# Reshaping a nanobody against 2-C-methyl-D-erythritol 2,4-cyclodiphosphate synthase

The target is 2-C-methyl-D-erythritol 2,4-cyclodiphosphate synthase from Pelotomaculum thermopropionicum.

Target sequence: MRVGFGYDVHKLVEGRPLVLGGVSIPFVKGLLGHSDADVLAHAVMDALLGAAGAGDIGRHFPDNDGRYKGISSMKLLARVGDILSRQGLAVVNIDSVVVAQGPKLSPFIEEMQKRMAGALQIQPSQVSVKATTTEGLGFAGKGEGIAAYAVALVHKTGQAAT

Starting nanobody, numbered sequentially along the chain: QVQLVESGGGSVQAGGSLRLSCAASGSVSRVDIAGWYRQAPGKQRELVAAIYDDGDTTYADFVKGRFTISRDNAKNTVYLQMNSLKPEDTAVYYCKAWITLRGSGTSLDSYWGQGTQVTVSS

The predicted pose of the binder on its target:
Amino acid sequence: MRVGFGYDVHKLVEGRPLVLGGVSIPFVKGLLGHSDADVLAHAVMDALLGAAGAGDIGRHFPDNDGRYKGISSMKLLARVGDILSRQGLAVVNIDSVVVAQGPKLSPFIEEMQKRMAGALQIQPSQVSVKATTTEGLGFAGKGEGIAAYAVALVHKTGQAAT
Amino acid sequence: QVQLVESGGGSVQAGGSLRLSCAASGSVSRVDIAGWYRQAPGKQRELVAAIYDDGDTTYADFVKGRFTISRDNAKNTVYLQMNSLKPEDTAVYYCKAWITLRGSGTSLDSYWGQGTQVTVSS
């Protein structure tokens, strides 16, 4: 059994779509970044890569690489799943939290779980997404950005692929 | 299943008003969240306004003060009142809704309407 942890934060700005866990959420602001800036997916990728001892998302998908400009984070998450598989690792479960003052995220959580599980080719029951505010405190509470945390548990399969 | 039907589009002179409606029909228990989007030729679809399950609303900056989103839960219908229309408001307007289906408990599914044309002449 191996555990990984991921954290990511992105600034909220006008004129960008809001994507979390692969879901487009109706909101007038979105997250700023090189890809689709899906902060939840990025935290999950870092947790998985950390569990594999494979660094972080920036090592695998650099911001200065034009191949990843505007790319869906669900495609990147699928590539992280392939990295794990090639190392003979399988996902046991993922737990996560999104820290945002707005919009209210609870209506979208089930779809986020399904989309991320689909990208990893695992069951939705293996992915847990929770949301919380900061009670109006700090950058998240003032609507300046959204943060995400993820923990991943992986295990060695009986055979590593080469 | 569920269908969203937009209505109320059409042609209007600059400064005029239109009221768009988006009615949900089929296996609908409630319309929990809805948004109006628009797409002008050659442009990406963009959010115009949204109304959330708690009744809170949000508006894109370009429509500030001119448009009002509202919902009639008894009719499973969402409205967009558009006042002081400008030629740059010309687009196809789409309704998107997140709906609780009858018998599904608390799960939401999302649906798009087919769109309604709004044309504002100068």
């Amino acid at each position: 059994m191996r555990v990984g942890f991921g954290y990511d934060v992105h600034k909220l700005v006008e004129g960008r779509p809001l994507v979390l866990g692969g879901v487009s959420i109706p909101f007038v602001k979105g997250l700023l970044g090189h890809s689709d800036a899906d902060v939840l997916a990025h935290a999950v990728m870092d947790a998985l890569l950390g569990a594999a001892g494979a660094g972080d998302i920036g090592r695998h998908f650099p911001d200065n690489d034009g191949r990843y400009k505007g790319i869906s984070s669900m495609k990147l998450l699928a590539r992280v799943g392939d990295i794990l598989s090639r190392q003979g690792l399988a996902v046991v479960n993922i737990d996560s939290v999104v820290v945002a003052q707005g919009p209210k995220l609870s209506p979208f959580i089930e779809e986020m779980q399904k989309r991320m599980a689909g990208a990893l080719q695992i069951q939705p029951s293996q992915v847990s997404v929770k949301a919380t505010t900061t009670e109006g405190l700090g950058f998240a509470g003032k609507g300046e950005g959204i943060a995400a945390y993820a923990v991943a548990l992986v295990h060695k399969t009986g055979q590593a692929a080469t | 299943q569920v269908q969203l039907v937009e209505s109320g589009g059409g042609s209007v002179q600059a400064g005029g008003s239109l009221r768009l409606s988006c009615a949900a029909s089929g296996s609908v228990s409630r319309v929990d969240i809805a948004g109006w989007y628009r797409q002008a030729p050659g442009k990406q679809r963009e959010l115009v306004a949204a109304i959330y399950d708690d009744g809170d609303t949000t508006y894109a900056d370009f429509v500030k003060g001119r448009f009002t989103i509202s919902r009639d839960n008894a009719k499973n219908t969402v409205y967009l009142q558009m006042n002081s229309l400008k030629p740059e408001d010309t687009a196809v307007y789409y309704c998107k809704a997140w709906i609780t289906l009858r018998g599904s408990g608390t799960s939401l599914d999302s649906y798009w309407g087919q769109g309604t044309q709004v044309t504002v002449s100068s």

All the structures and binding effects here come from computation, and none has been measured.

## CDR2 and the target's loops

The first step swaps the binder's Asp53 to Ala, and predicted affinity decreases. Asp53, in CDR2, forms a salt bridge with Lys104 in a target loop, while alanine makes no lasting contact. A methyl group has neither the charge nor the reach to pair with lysine, so the lost bridge is the likely cause. The starting design stays.

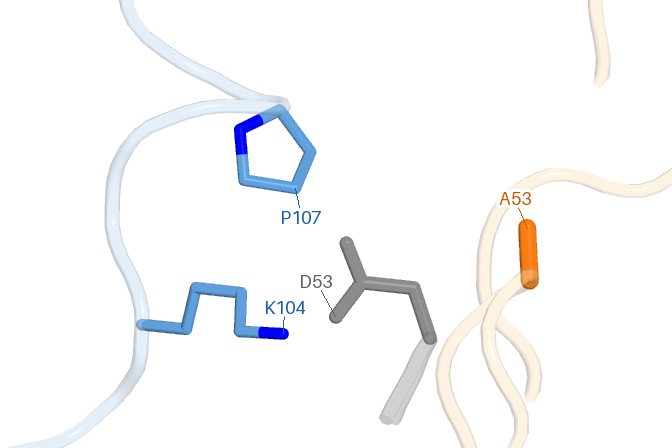
Asp53 to Ala near the target's Lys104 and Pro107, with the old side chain in gray, the new one in orange and target residues in blue. Each close-up shows one of several predicted models, with close polar atoms joined by dashes; the text goes by what most predictions agree on, which may be fewer bonds.

Next come two swaps together, Tyr52 to Asn in CDR2 and Leu108 to Ile in CDR3, and the result is a far poorer predicted binder. Tyr52 had hydrogen-bonded to the backbone of the target's Pro26 and rested against its Pro103, while Leu108 lay against its Pro107. The variant cannot be placed reliably on the target. Asparagine lacks tyrosine's ring and length, and isoleucine branches closer to the backbone than leucine, so either could spoil the fit. Neither is kept.

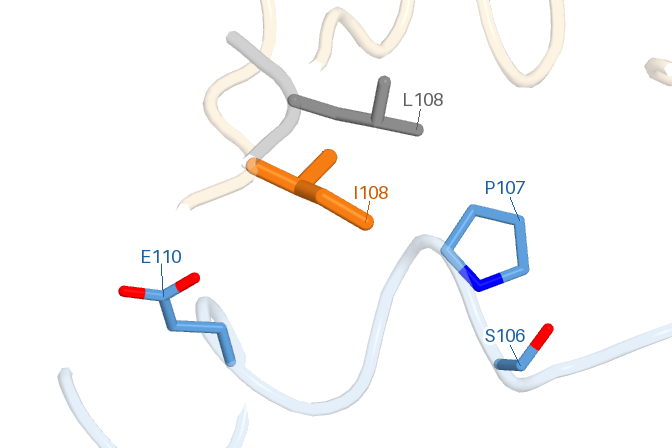
Leu108 to Ile, with the target's Ser106, Pro107 and Glu110.

## Facing the helix at Pro107 and Phe108

With Ile33 to Asp in CDR1, the design comes out far behind in the prediction. Isoleucine sits against Pro107 and Phe108, a nonpolar patch on a target helix, and with aspartate no dependable binding arrangement emerges. Pressing a carboxylate onto these rings would strip away its water without supplying a polar partner, which plausibly explains the loss. Ile33 stays.

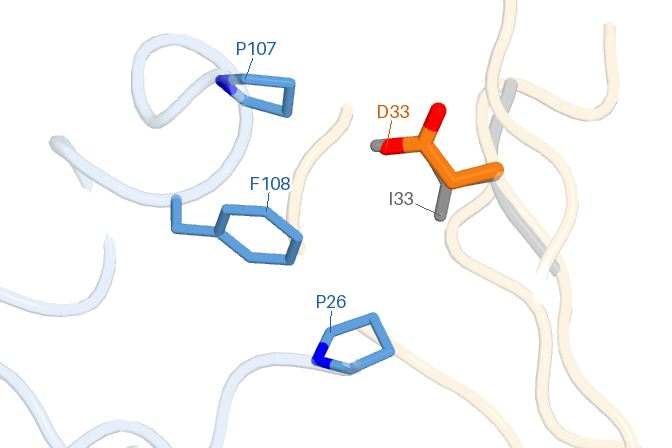
Ile33 to Asp, laid onto the earlier design's pose, with the target's Pro26, Pro107 and Phe108.

## Beside Val28

Swapping Thr58 to Asp in CDR2 gives a design that outperforms the start in silico. Both threonine and aspartate lean on Val28 in a target loop, and no new bond appears, so the contacts leave the gain unexplained. Still, the comparison with position 33 is useful: touching a nonpolar residue does not always rule out a charge, perhaps because some positions remain partly in water. The Asp58 variant becomes the best design so far.

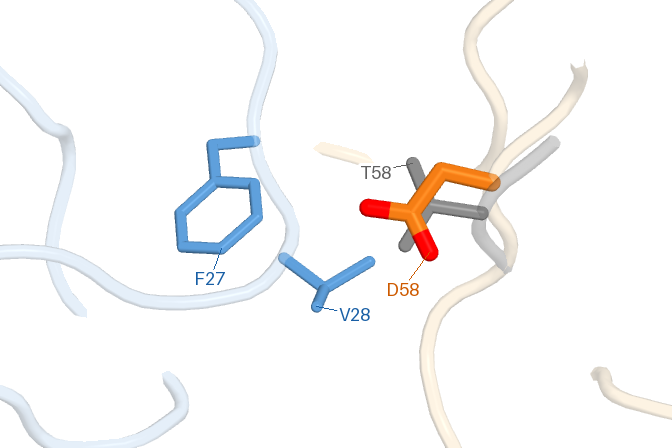
Thr58 to Asp beside the target's Phe27 and Val28.

## Around CDR3 and CDR1

Gly105 to Glu, in CDR3, leaves predicted affinity about the same. Neither residue holds a contact with the target. Elsewhere, the binder's Asp58 gains a hydrogen bond to the backbone of Val28, and its Ser107 settles against the target's Glu110, but these additions bring no clear benefit. The swap is not carried forward.

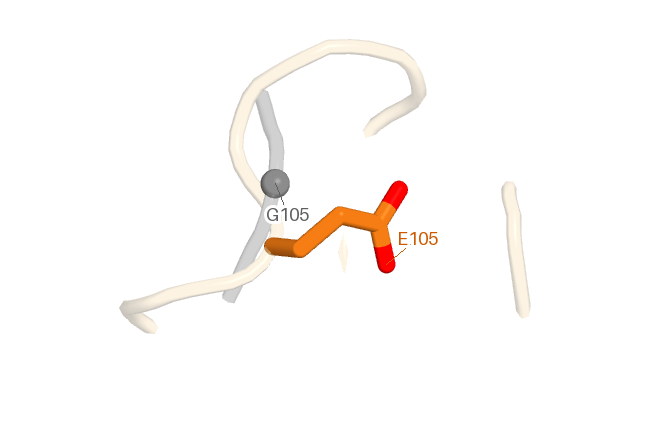
Gly105 to Glu, with no target residue near enough to draw.

Arg102 to Asp, also in CDR3, comes out level in the prediction. This reverses a charge, yet neither side chain steadily engages the target, so there is presumably no pairing to lose or gain. Arg102 remains.

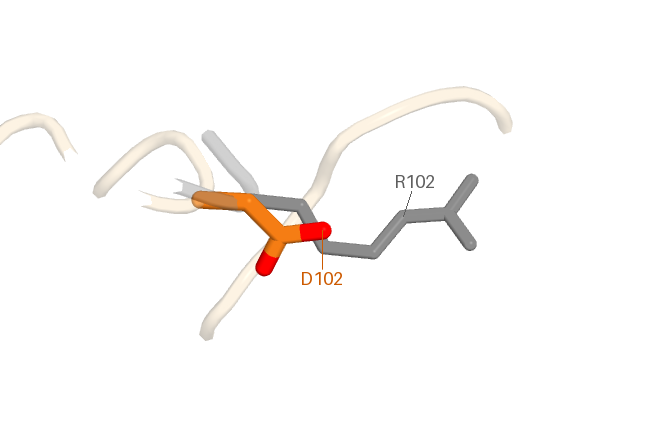
Arg102 to Asp, with no target residue within drawing range.

In CDR1, Asp32 to Asn performs about as well in silico as the best design so far. The swap removes a charge while keeping nearly the same shape, and neither form has a stable partner on the target. Although it neighbors the sensitive Ile33, this position seems to contribute little. The swap is set aside.

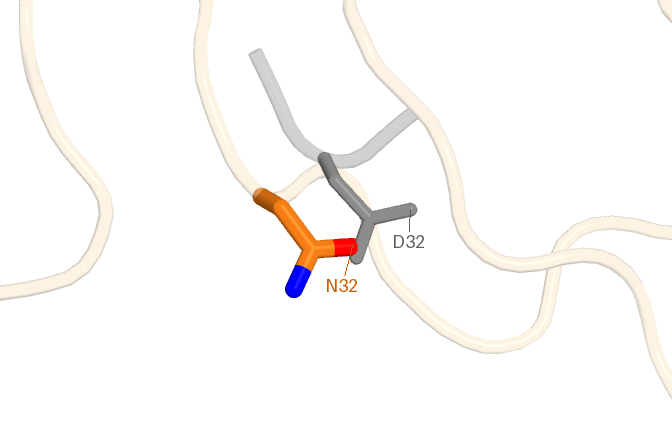
Asp32 to Asn, with no target residue close enough to show.

## CDR2 along Pro26, Phe27 and Val28

Asp54 to Ser and Asp58 to Asn, made together, yield a poorer predicted binder. Position 54 has no lasting target contact in either form. Asn58 keeps the contact with Val28, adds a hydrogen bond to its backbone and reaches the target's Phe27, while the binder's Tyr52 regains a contact with Pro103.

The interface looks richer, so the contacts do not account for the decline. Both swaps remove negative charge, which may matter, but their effects cannot be separated. Both aspartates stay.

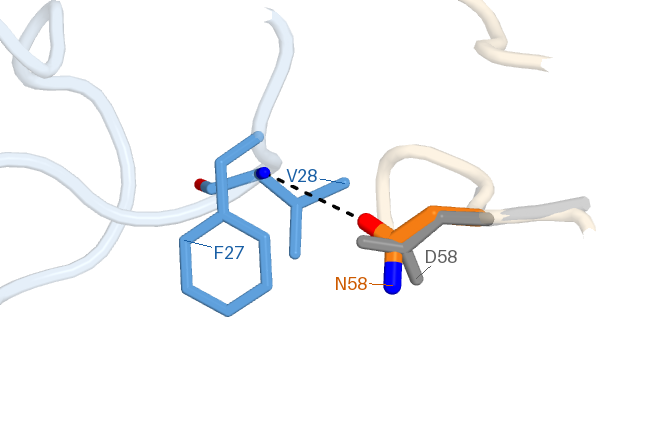
Asp58 to Asn, with the target's Phe27 and Val28.

When Ala50 to Glu is paired with Tyr52 to Phe, predicted affinity decreases sharply. In the best design so far, Ala50 just grazes the target's Pro26, while Tyr52 lies against that proline and hydrogen-bonds to its backbone. The variant has no trustworthy docked position. Phenylalanine keeps the ring but lacks the hydrogen-bonding hydroxyl, and glutamate brings bulk and charge next to a nonpolar residue. Either or both could be responsible, and both are dropped.

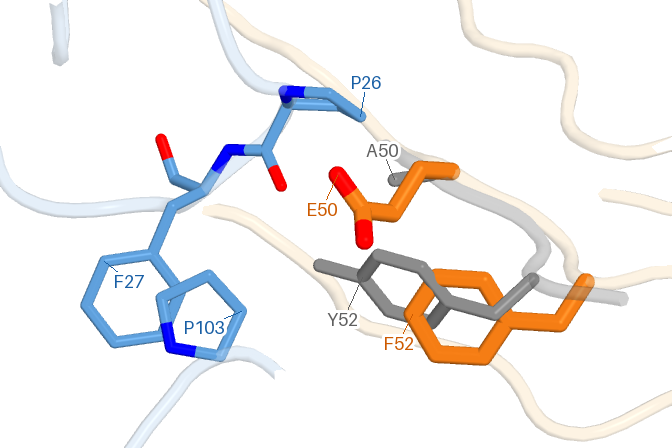
Tyr52 to Phe and Ala50 to Glu, laid onto the earlier design's pose, with the target's Pro26, Phe27 and Pro103.

## CDR3 on the helix, CDR2 on the loop

The single swap Leu108 to Ser underperforms in silico. Leucine covers the target's Pro107, whereas serine gives up that contact and only brushes Glu110. The binder's Trp98 and Ser110 pick up hydrogen bonds to the target's Glu111, but the design still loses ground. Exposed hydrogen bonds compete with water, so they may be a poor trade for burying leucine against a proline ring. Leu108 is retained.

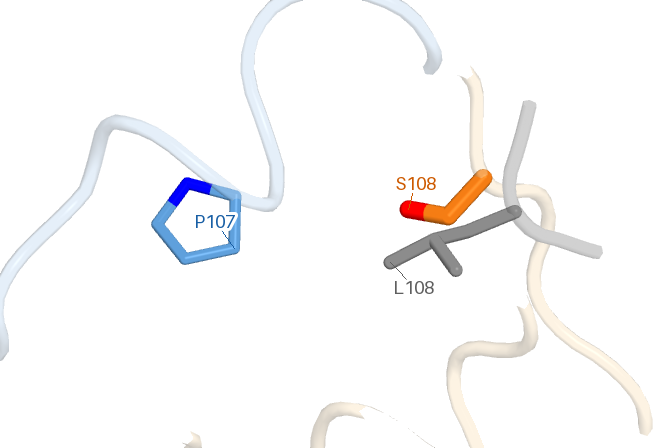
Leu108 to Ser beside the target's Pro107.

Tyr52 to Asn returns, now with Ser110 to Gly in CDR3, and the pair falls far behind in the prediction. Before the swaps, Tyr52 holds the target's Pro26 through nonpolar contact and a backbone hydrogen bond, and Ser110 lightly touches Glu111. Afterward, the binder's placement is too uncertain to read contacts from. Suspicion falls on the lost tyrosine, given its larger role at the interface, though glycine could also loosen CDR3. Neither swap is adopted.

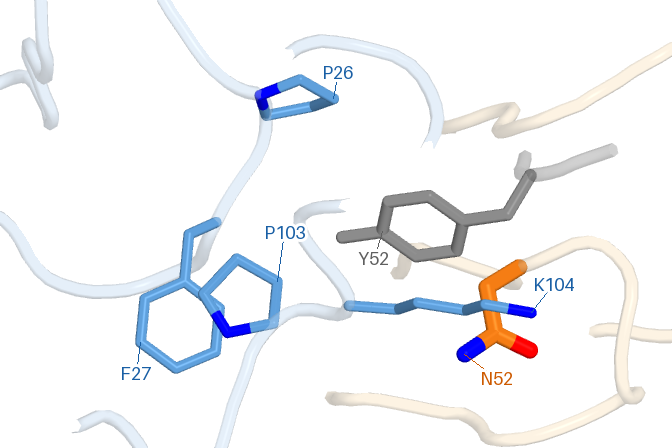
Tyr52 to Asn, with the target's Pro26, Phe27, Pro103 and Lys104.

Two CDR3 swaps, Ser107 to Gly and Ser110 to Ile, make a much poorer predicted binder. In the best design so far, Ser107 hydrogen-bonds to the target's Lys114, and Ser110 skims Glu111. The variant yields no convincing complex. Glycine removes a hydroxyl and adds flexibility, while isoleucine puts a bulky nonpolar group beside an acid. The step cannot tell these explanations apart, and both serines remain.

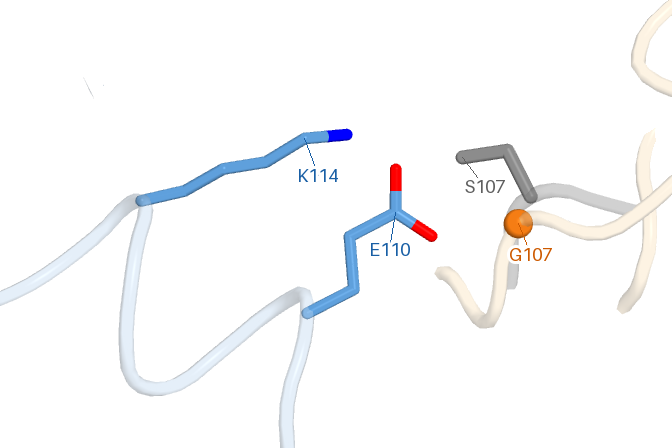
Ser107 to Gly, laid onto the earlier design's pose, with the target's Glu110 and Lys114.

Combining Tyr52 to Arg with Ser107 to Pro gives a design that underperforms by a wide margin in silico. Tyr52 had been bonded to the backbone of Pro26 and Ser107 to Lys114, and without them no binding mode is modelled with confidence. Arginine can donate hydrogen bonds, but its flexible, charged chain may be a poor substitute for an aromatic ring. Proline has no hydroxyl and constrains the CDR3 backbone. The cause cannot be pinned on either, and both are discarded.

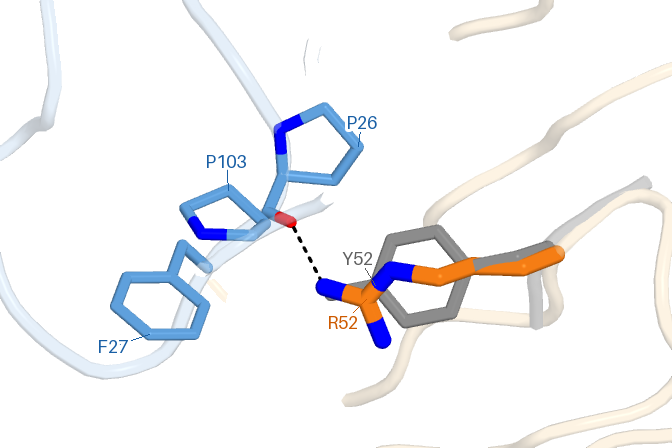
Tyr52 to Arg, with the target's Pro26, Phe27 and Pro103.

## Next to Pro26 and Glu111

With Ala50 to Pro in CDR2, predicted affinity increases. Alanine only just reaches the target's Pro26, while proline nestles against it. The compact ring probably fills a small gap with nonpolar surface, without the length or charge of the glutamate tried here earlier, and it may also stiffen the backbone. This variant, carrying Pro50 and Asp58, becomes the best design so far.

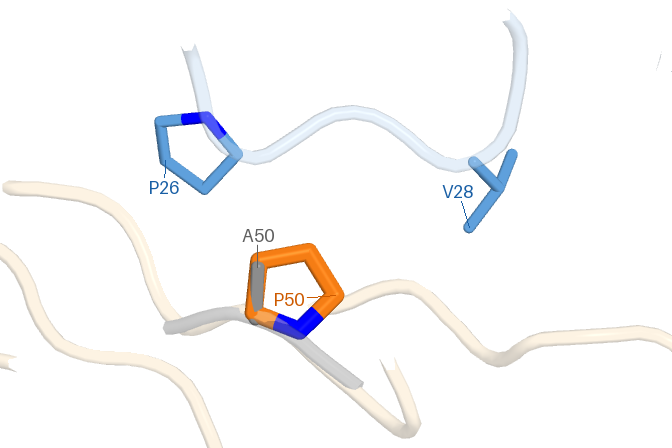
Ala50 to Pro, with the target's Pro26 and Val28.

Asp109 to Glu and Ser110 to Asn, both in CDR3, together come out ahead in the prediction. Position 109 has no steady partner before or after, and Asn110 touches the target's Glu111 as lightly as serine did. Both swaps preserve polar character while lengthening the side chain, but the contacts offer no reason for the gain, and neither swap can be credited alone. Both are carried forward.

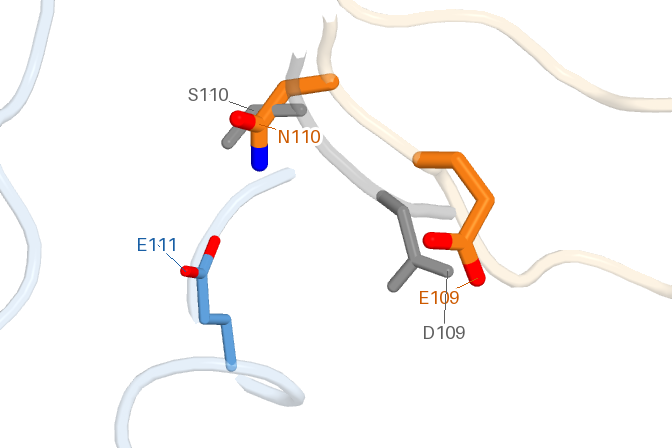
Ser110 to Asn and Asp109 to Glu, with the target's Glu111.

## The resulting interface

The overall best design combines Ala50 to Pro, Thr58 to Asp, Asp109 to Glu and Ser110 to Asn. It is a far better predicted binder than the start, and its interface is modelled with confidence.

Final sequence: QVQLVESGGGSVQAGGSLRLSCAASGSVSRVDIAGWYRQAPGKQRELVAPIYDDGDTDYADFVKGRFTISRDNAKNTVYLQMNSLKPEDTAVYYCKAWITLRGSGTSLENYWGQGTQVTVSS

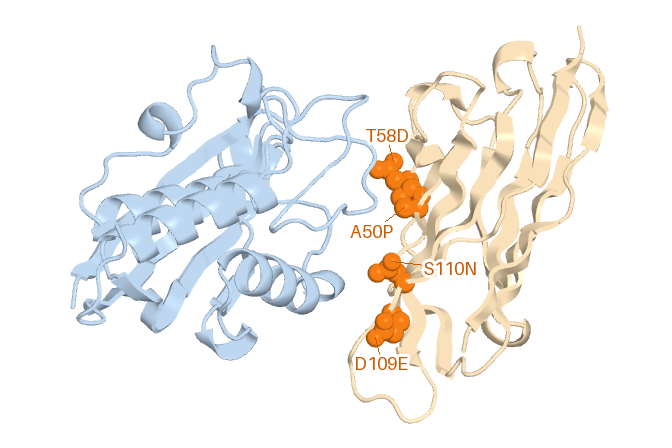
The whole final complex, with the target in pale blue, the binder in pale orange and side chains that differ from the start as orange spheres.

## What this target wants

The predictions favor nonpolar cover over two patches of the target. On the helix, the binder's Ile33 meets Pro107 and Phe108, and its Leu108 meets Pro107. On the loop, the framework residue Leu47 lies along Pro26, Phe27 and Val28, while Trp98 in CDR3 spans the patches from Pro26 to Phe108. Leu47 and Trp98 were never swapped, so their importance is inferred from contacts alone. A compact proline is favored at binder position 50, although its touch on Pro26 is not among the final model's main contacts.

Around this core, the predictions favor specific polar partners: an acid at binder position 53 for Lys104, and tyrosine at 52 for the Pro26 backbone and Pro103. Ser107 offers a hydroxyl to the target's Glu110 in the final model, and to Lys114 in an earlier one. Every design that replaced Tyr52 or Ser107 fell far behind, though always with a second swap present. Aspartate at 58 and the Glu109 and Asn110 pair are also favored, for reasons the contacts do not reveal. The framework's Asp61 remains close to the target's like-charged Glu14, a possible repulsion left untested.

The predictions argue against putting an acid at binder position 33, removing the one at 53, or trading Leu108 for a small polar residue. The swaps tried at 32, 102 and 105 make little difference, and extra hydrogen bonds alone are no assurance of a better predicted binder.